# Swapping side chains on a minibinder for a Clostridium protein

The target is a predicted universal stress protein from Clostridium.

Target sequence: MTKRKILIPVDGTDRSMHSLDWIKKLFEKDEIQVTLMNVVEMFMAKDTMIKDKMYRAQQISHRVLDKAEKELDGYEVEKYLTFGYADDKILKKAEQDKFDMIVMTRSTKTALDRMIGSVTSKIIKNANTLVAIIPE

Starting minibinder: SNEEKVDAALKKIKKAAKEAGEELNISDLLILMGMEFGFIVTVDKLTKLQKYAEENGLTEKELKKIIKELLENPENIDAIIEEILENQ

The two are predicted to dock like this:
């Protein structure tokens, strides 16, 4: 009776939180273990005020993950954070831990994501794992 | 080499801080190095490692050693952090 391993990237938008509602509808608490992952896309490039931006990004990430964890009260949950490009890190985590499913929504965090290709689109194209896309 | 990557990253971070007029402590450097290399880590262990670095006066030499070990063993990051925390 091995629990299914589910990876759920969350970015703090209401849309990304809709994935949690679907998980609760589809799976009982003893059927899955959930890995919540937030990718902080703020890099150390040429920005001024780097210390301030770094700590603010961390605090936002922690709050996003904590909120998502509370929505999954009673489920087995681990919270991960990283820094980088979301598609790259989500794919890397999925490969490392051999998830049964990635559950995500469309990323609409930036206009650039909408224009040049969403994180979701890149995950669908490149994942070796079942990908479930939750509509808005 | 990983030693060269770590040294280059630290130099880049210090240069950016100097240009921004910011002073960085060892905990700041730890996080910024993690951001530079994109380590995937549990929130709990990252938080504990930050606290450990601040409370124990971690040196830059010790920080570079930690970062190098994480780069060499990316699949074991949480275990390496846990081991560091347990040696207290």
């Amino acid at each position: 009776m091995t629990k299914r391993k589910i990876l759920i990237p969350v970015d703090g938008t209401d849309r990304s939180m809709h994935s949690l509602d679907w998980i609760k509808k589809l799976f009982e608490k003893d059927e899955i273990q959930v890995t919540l992952m937030n990718v902080v896309e703020m890099f150390m490039a040429k920005d001024t005020m780097i210390k301030d931006k770094m700590y603010r990004a961390q605090q936002i990430s922690h709050r996003v993950l904590d909120k998502a964890e509370k929505e999954l009260d009673g489920y087995e949950v681990e919270k991960y954070l990283t820094f980088g490009y979301a598609d790259d890190k989500i794919l890397k985590k999925a490969e490392q831990d051999k998830f049964d499913m990635i559950v995500m929504t469309r990323s609409t965090k930036t206009a650039l994501d909408r224009m040049i290709g969403s994180v979701t689109s890149k995950i669908i194209k490149n994942a070796n794992t079942l990908v479930a896309i939750i509509p808005e | 080499s990983n030693e060269e990557k770590v040294d280059a990253a630290l130099k880049k971070i210090k240069k950016a801080a100097k240009e921004a007029g910011e002073e960085l402590n060892i905990s700041d450097l730890l996080i910024l190095m993690g951001m530079e290399f994109g380590f995937i880590v549990t929130v709990d262990k990252l938080t504990k490692l930050q606290k450990y670095a601040e409370e124990n006066g971690l040196t830059e030499k010790e920080l570079k050693k930690i970062i190098k070990e994480l780069l060499e063993n990316p699949e074991n990051i949480d275990a390496i952090i846990e081991e560091i925390l347990e040696n207290q």

All structures and binding outcomes here come from computed models of the complex, not from measurements.

## Trial 1: Leu32Phe and Thr42Val

How does the binder fare with Leu32Phe in helix 2 and Thr42Val in the following loop?

Result: The pair is predicted to impair binding, so the starting design remains the incumbent, the best so far. Leu32 originally rests against target Met54, and Thr42 against target Tyr80. With a bulkier ring at one site and a hydroxyl missing at the other, the variant has no reliable placement. Either swap could be responsible.

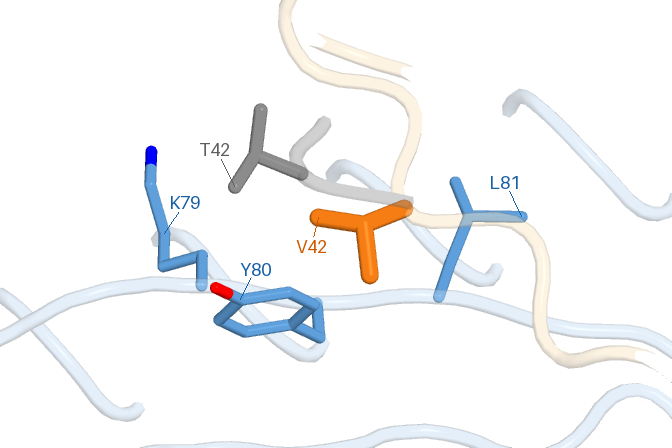
Thr42Val overlaid on the earlier design's pose, with the old side chain gray, the new one orange, and target Lys79, Tyr80 and Leu81 blue. The close-ups each come from a single predicted structure, whose polar contacts are dashed; a bond that most other predictions lack is treated as absent in the text.

## Trial 2: Met35Ile and Thr47Asn

What about Met35Ile in helix 2 with Thr47Asn in helix 3?

Result: The calculation disfavors them. In the incumbent, Met35 lies against target Met54 and Phe83, while Thr47 only grazes target His62. Branched isoleucine may fit less well than flexible methionine, but the new complex is too uncertain to show this.

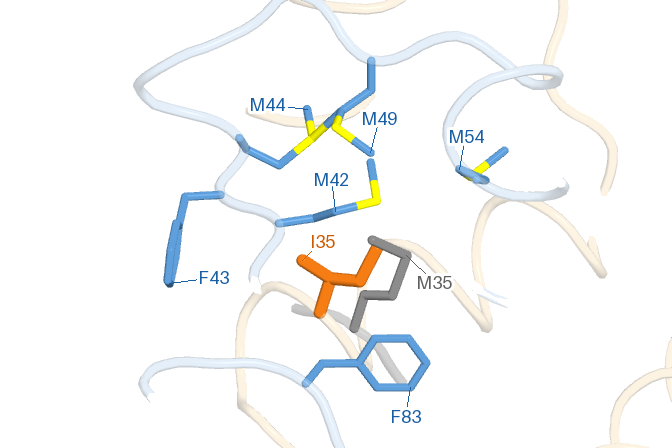
Met35Ile with target Met42, Met54 and Phe83.

## Trial 3: Glu22Ile and Val41Tyr

What do the loop swaps Glu22Ile and Val41Tyr do?

Result: Together they are predicted to be harmful. Glu22 hydrogen-bonds to the backbone of target Met49, Ile50 and Lys51, which an isoleucine side chain cannot do. Val41 pairs backbone to backbone with target Leu81, an arrangement a large ring might disturb. No dependable pose emerges to distinguish these explanations.

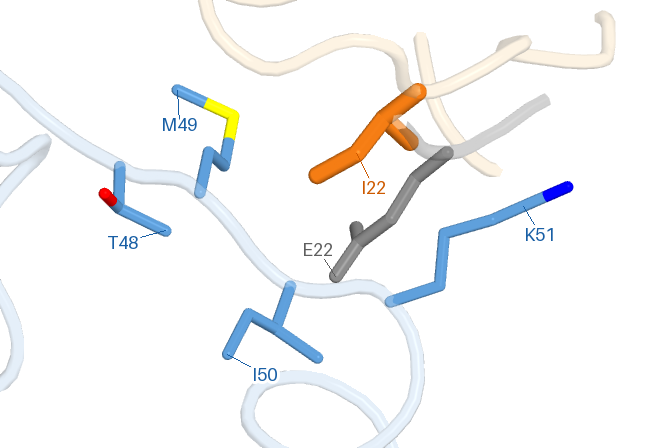
Glu22Ile with target Met49, Ile50 and Lys51.

## Trial 4: Val43Asp

How does Val43Asp, at the start of helix 3, compare?

Result: This swap is predicted to impair binding. Val43 nestles against target His62, Lys79 and Leu81, and its backbone bonds to that of Lys79. The variant's position is unresolved, but aspartate probably pays a price for taking its charge out of water into this partly buried site.

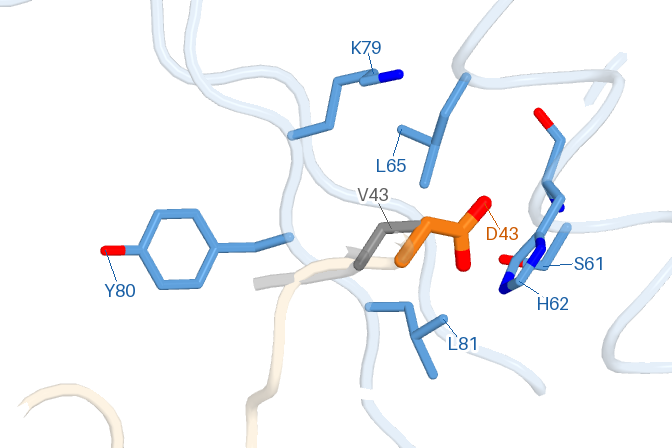
Val43Asp overlaid on the earlier pose, with target His62, Lys79 and Leu81.

## Trial 5: Ile31Glu

What happens with Ile31Glu in helix 2?

Result: It is disfavored by the calculation. Ile31 presents a nonpolar surface to target Met54 and Gln58, whereas the glutamate variant finds no convincing fit. A carboxylate is likely a poor partner for the greasy methionine.

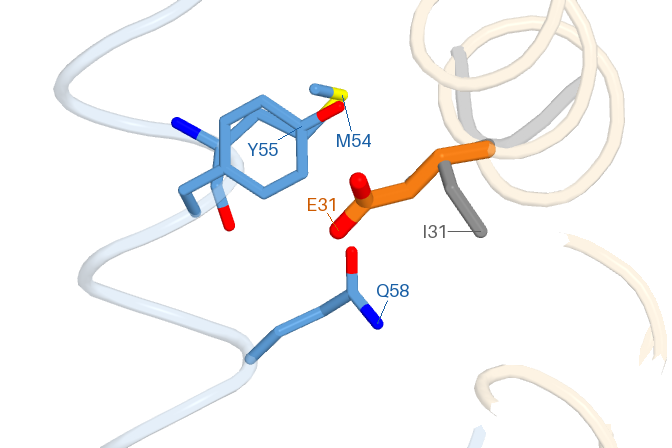
Ile31Glu overlaid on the earlier pose, with target Met54, Tyr55 and Gln58.

## Trial 6: Gly38Val

What is the effect of Gly38Val, in the loop after helix 2?

Result: Valine here is predicted to be harmful. The backbone of Gly38 hydrogen-bonds to target Thr82 and Lys89. Glycine allows close approaches and unusual backbone angles, so valine may crowd or strain the loop, though the variant yields no trustworthy geometry to check.

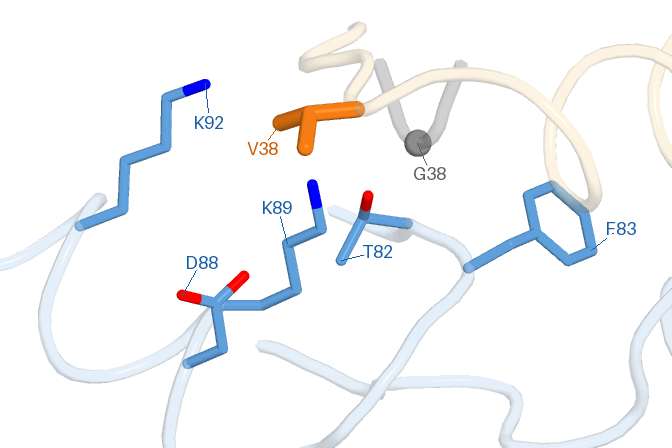
Gly38Val overlaid on the earlier pose, with target Thr82, Phe83 and Lys89.

## Trial 7: Leu32Met

How does helix 2 respond to Leu32Met?

Result: The swap is predicted to improve binding, and this variant becomes the incumbent. Leucine touched target Met54, while methionine also reaches target Met49 and Lys51. Its flexible, unbranched chain may settle more easily into this patch. The gain comes despite losses elsewhere: binder Glu22 gives up its bond to target Met49, binder Asp28 its contact with target Met54, and binder Ile31 its contact with target Gln58.

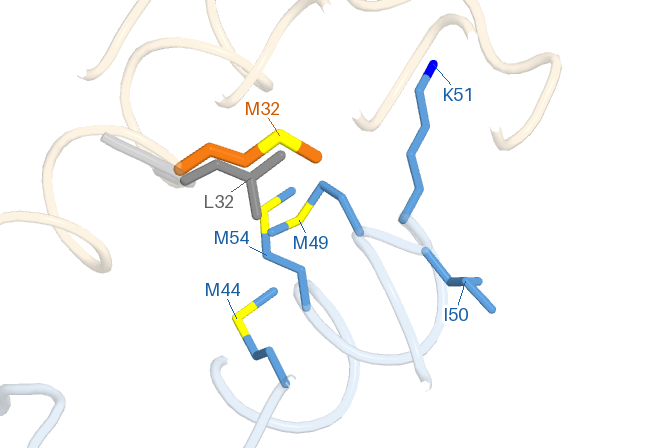
Leu32Met with target Met49, Lys51 and Met54.

## Trial 8: Thr42Val and Asp78Met

What if the loop swap Thr42Val accompanies Asp78Met in helix 5?

Result: The calculation strongly disfavors this pair. Both original residues meet target Tyr80, Thr42 through packing and Asp78 through a hydrogen bond, and the variant cannot be placed reliably. Removing polar groups around the tyrosine may be costly. Thr42Val has now appeared in two disfavored variants, but never alone.

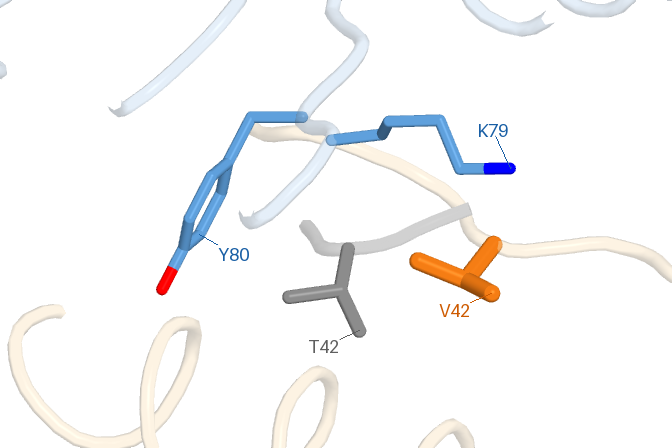
Thr42Val overlaid on the earlier pose, with target Lys79 and Tyr80.

## Trial 9: Ile31Leu and Thr42Ser

Where do Ile31Leu in helix 2 and Thr42Ser in the loop leave the design?

Result: They are predicted to improve binding greatly, and both join Met32 in the incumbent. Where Ile31 met only target Met54, Leu31 also reaches target Tyr55, Gln58 and Phe83. Ser42 keeps threonine's contact with target Tyr80, and binder Val43 and Asp78 now lean on that tyrosine too. Leucine branches farther from the backbone than isoleucine, which may suit this surface, although the trial does not separate the swaps.

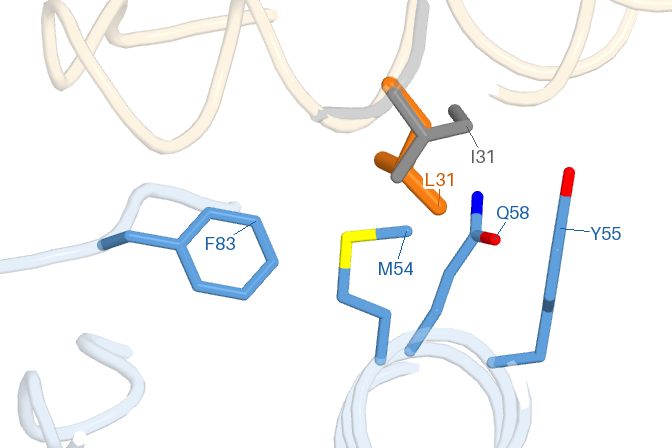
Ile31Leu with target Met54, Tyr55, Gln58 and Phe83.

## Trial 10: Phe39Ala and Val43Met

What comes of Phe39Ala in the loop and Val43Met in helix 3?

Result: The pair is predicted to be harmless but brings no gain, so the incumbent stays. Position 39 bonds to target Thr82 through its backbone, which alanine preserves. Met43 keeps most of valine's contacts, trading target Tyr80 for Leu65, and unlike the earlier aspartate it is nonpolar. Elsewhere, binder Glu22 loses its bond to target Lys51.

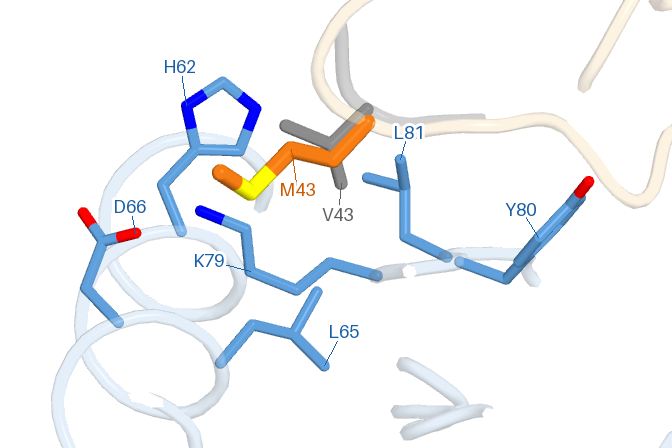
Val43Met with target His62, Leu65, Lys79 and Leu81.

## Trial 11: Met32Ala and Gly34Phe

How do Met32Ala and Gly34Phe, both in helix 2, perform?

Result: They are predicted to be helpful, and both enter the incumbent. The contacts do not explain why. Met32, by now touching target Ile50, Lys51 and Met54, gives way to an alanine that reaches only Met54. Phe34 merely brushes target Phe83, where glycine had no lasting contact, and binder Ile40 parts from target Tyr80. Replacing a glycine might steady the helix, but neither swap can be credited alone.

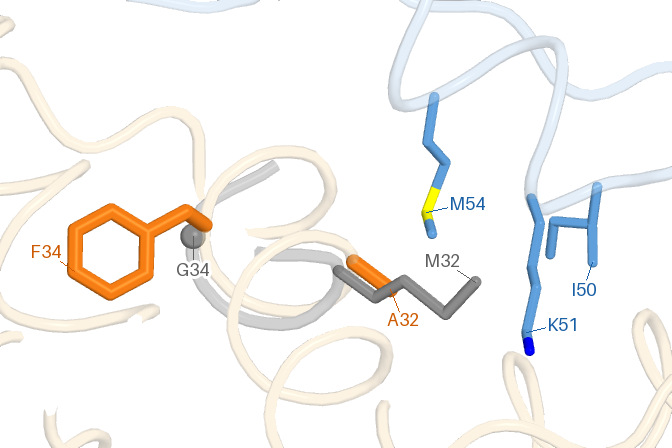
Met32Ala and Gly34Phe with target Ile50, Lys51 and Met54.

## Trial 12: Ile40Pro and Ser42Gln

What follows from Ile40Pro and Ser42Gln in the loop before helix 3?

Result: The calculation is about neutral, and neither is kept. Ile40 lies against target Met37, Thr82, Lys89, Lys92 and Lys93, whereas proline only skims the surface. Binder Phe39 and Leu46 also lose their links to target Thr82 and Leu81, respectively. In possible compensation, Gln42 adds a hydrogen bond to target Tyr80, and binder Ala16, Ala20 and Leu31 gain packing.

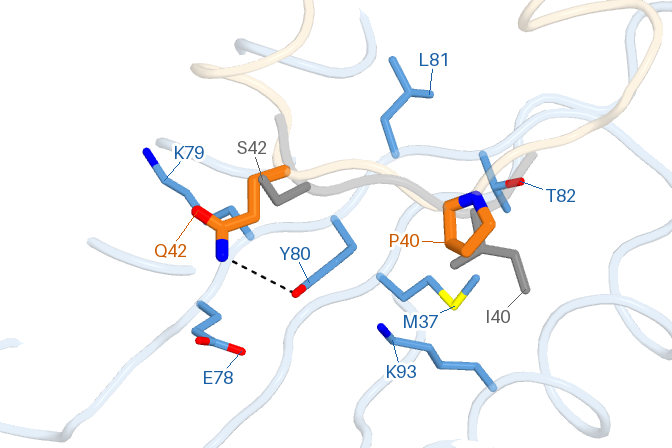
Ile40Pro and Ser42Gln with target Met37, Tyr80, Thr82 and Lys93.

## Trial 13: Ala20Ser and Asp28Ala

What about Ala20Ser in helix 1 with Asp28Ala in helix 2?

Result: These swaps are predicted to be harmless, without displacing the incumbent. Position 20 stays at the fringe of target Thr48, Met49 and Ile50. Ala28 loses aspartate's salt bridge to target Lys51, yet still touches Lys51 and target Tyr55, bonding to the latter through its backbone. The charge pair appears dispensable.

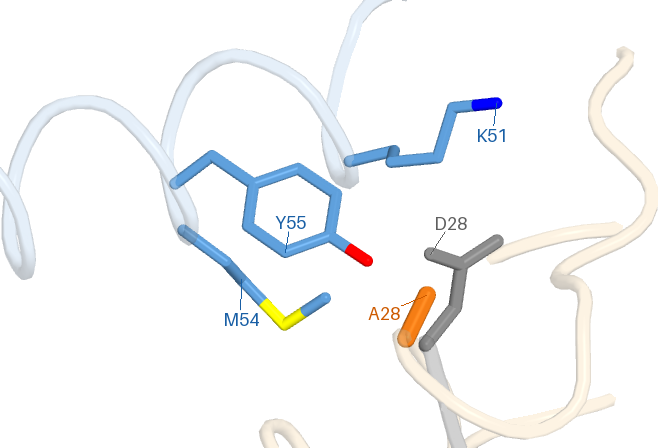
Asp28Ala with target Lys51, Met54 and Tyr55.

## Trial 14: Asp28Glu and Ser42Thr

How does the design take Asp28Glu and Ser42Thr, each adding a carbon?

Result: The pair is neither favored nor disfavored, and the incumbent stands. Glu28 holds the salt bridge to target Lys51 but lets go of target Tyr55, as does binder Leu31. Thr42 stays against target Tyr80, while binder Asp78 loses touch with it. New packing by binder Ala20, Leu24 and Ile40 may offset those losses.

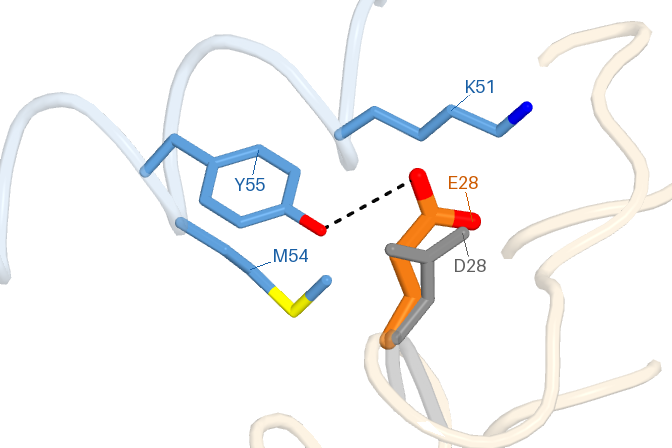
Asp28Glu with target Lys51, Met54 and Tyr55.

## Trial 15: Ala17Thr and Asp78Gly

What do Ala17Thr in helix 1 and Asp78Gly in helix 5 do?

Result: Their predicted effect is neutral, so the incumbent is unchanged. Position 17 loses a faint contact with target Ile50, and Gly78 gives up both aspartate's hydrogen bond and its packing with target Tyr80. Losing that bond therefore seems insufficient to explain the large setback in trial 8.

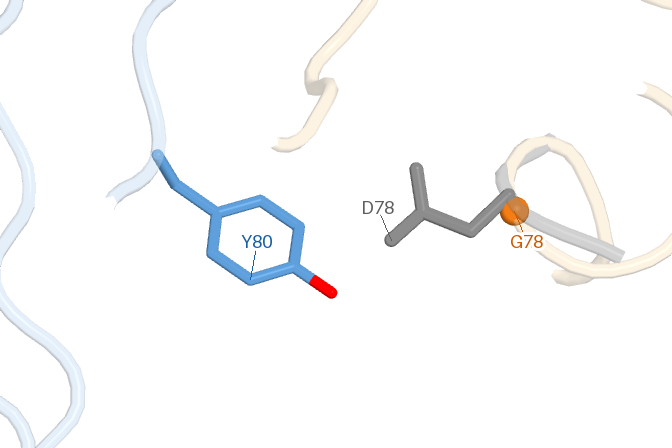
Asp78Gly with target Tyr80.

## Trial 16: Asp28Glu

How does Asp28Glu fare by itself?

Result: It is predicted to be harmless, with no advantage, and is not adopted. Glutamate reproduces aspartate's packing, its salt bridge to target Lys51 and its hydrogen bond to target Tyr55. Since trial 14 added Ser42Thr with a similar outcome, serine and threonine look interchangeable. That indirectly points to Ile31Leu as the main contributor in trial 9.

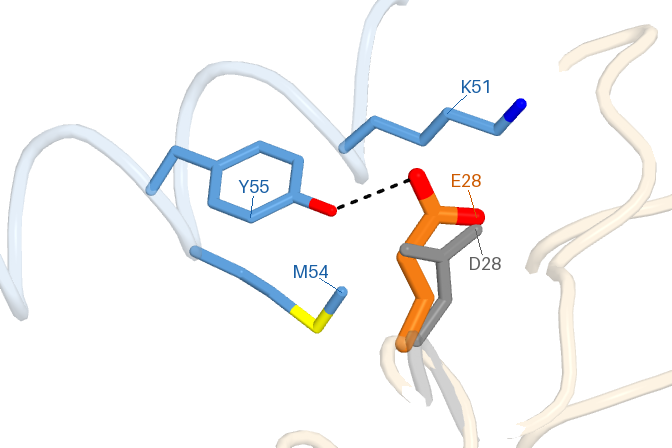
Asp28Glu beside target Lys51, Met54 and Tyr55.

## Trial 17: Leu24Val and Glu36Asp

What happens when Leu24Val shortens a loop side chain and Glu36Asp shortens one in helix 2?

Result: The calculation shows no clear preference, and the incumbent remains. Valine touches target Lys51 as leucine did. Asp36 settles against target Met44, whereas Glu36 hardly reached target Met42. Binder Ile13 gains contact with target Met49, and the binder's Asp28 backbone bonds to target Tyr55, all without an evident benefit.

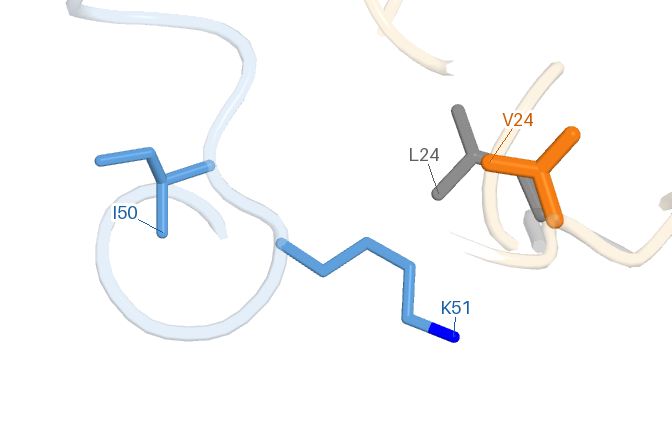
Leu24Val with target Ile50 and Lys51.

## Trial 18: Asp28Asn

What is the effect of Asp28Asn, which turns an acid in helix 2 into an amide?

Result: Asparagine is predicted to neither improve nor impair binding, so aspartate stays. Asn28 still lies against target Lys51 but loses the salt bridge and its interactions with target Tyr55. Binder Leu31 also leaves Tyr55, and binder Ile40 leaves target Met37. As with alanine, a charge here seems optional.

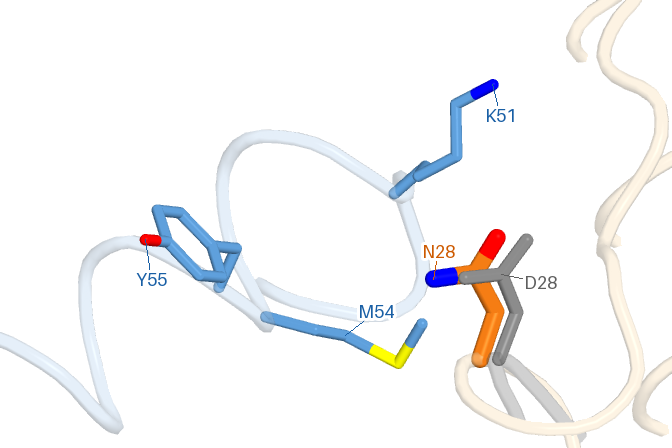
Asp28Asn with target Lys51, Met54 and Tyr55.

## Trial 19: Glu22Asp and Phe39Ile

How do the loop swaps Glu22Asp and Phe39Ile compare with the incumbent?

Result: They are predicted to be harmless but no better, and are not carried forward. The shorter Asp22 keeps a hydrogen bond to the backbone of target Lys51, while losing glutamate's packing and its bond to target Ile50. Ile39 preserves the backbone bond to target Thr82. These remaining bonds may be enough to hold both loops.

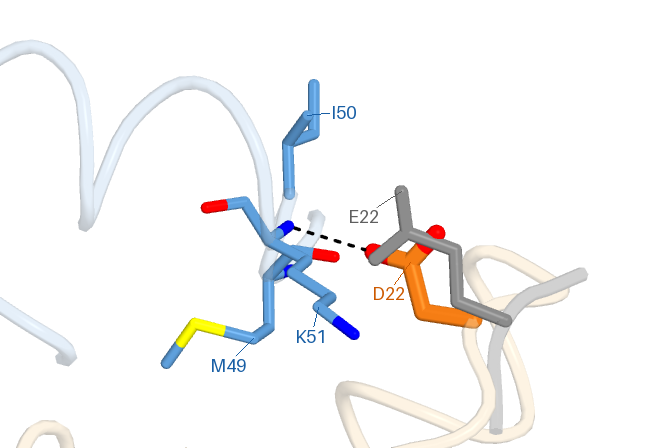
Glu22Asp with target Met49, Ile50 and Lys51.

## The resulting design: Ile31Leu, Leu32Ala, Gly34Phe and Thr42Ser

The best design overall is the incumbent from trial 11. The calculation favors it over the start by a wide margin, and its interface is predicted with confidence.

Final sequence: SNEEKVDAALKKIKKAAKEAGEELNISDLLLAMFMEFGFIVSVDKLTKLQKYAEENGLTEKELKKIIKELLENPENIDAIIEEILENQ

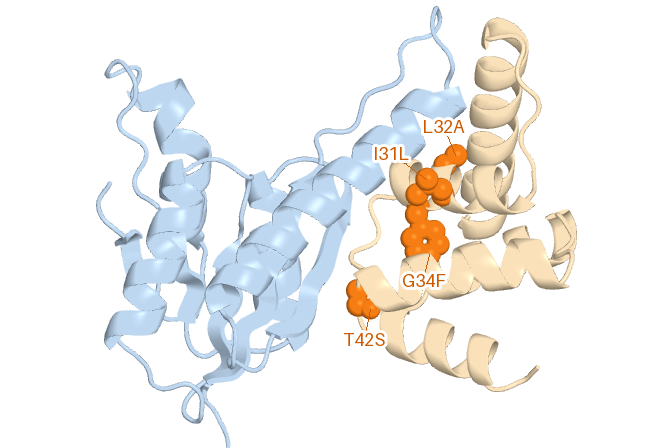
The whole final complex, with the target pale blue, the binder pale orange, and side chains that differ from the start as orange spheres.

## What this target wants from a binder

The predictions favor a nonpolar face on binder helix 2, set against the target patch around Met54, Tyr55 and Phe83. Leucine is the preferred residue among those tried at binder position 31, with Met35 alongside. At position 32, methionine is favored over leucine, yet alanine paired with Phe34 does better still, so more contact is not always a predicted gain.

Binder residues 38 to 43 run along the target strand from Lys79 to Thr82, making backbone hydrogen bonds. Here the models favor glycine at 38 and a nonpolar residue such as valine or methionine at 43. Position 42 accepts polar serine, threonine or glutamine beside target Tyr80. Position 39 tolerates smaller side chains, and proline can replace Ile40, at least alongside Gln42.

At binder position 22, either acidic residue can bond to the target backbone at Lys51. The salt bridge from binder Asp28 and the hydrogen bond from binder Asp78 both appear optional.

The predictions argue most clearly against a negative charge at binder position 31 or 43, and against valine at 38. Leu32Phe, Met35Ile, Thr47Asn, Glu22Ile, Val41Tyr, Thr42Val and Asp78Met also deserve caution, though each is disfavored only as part of a pair.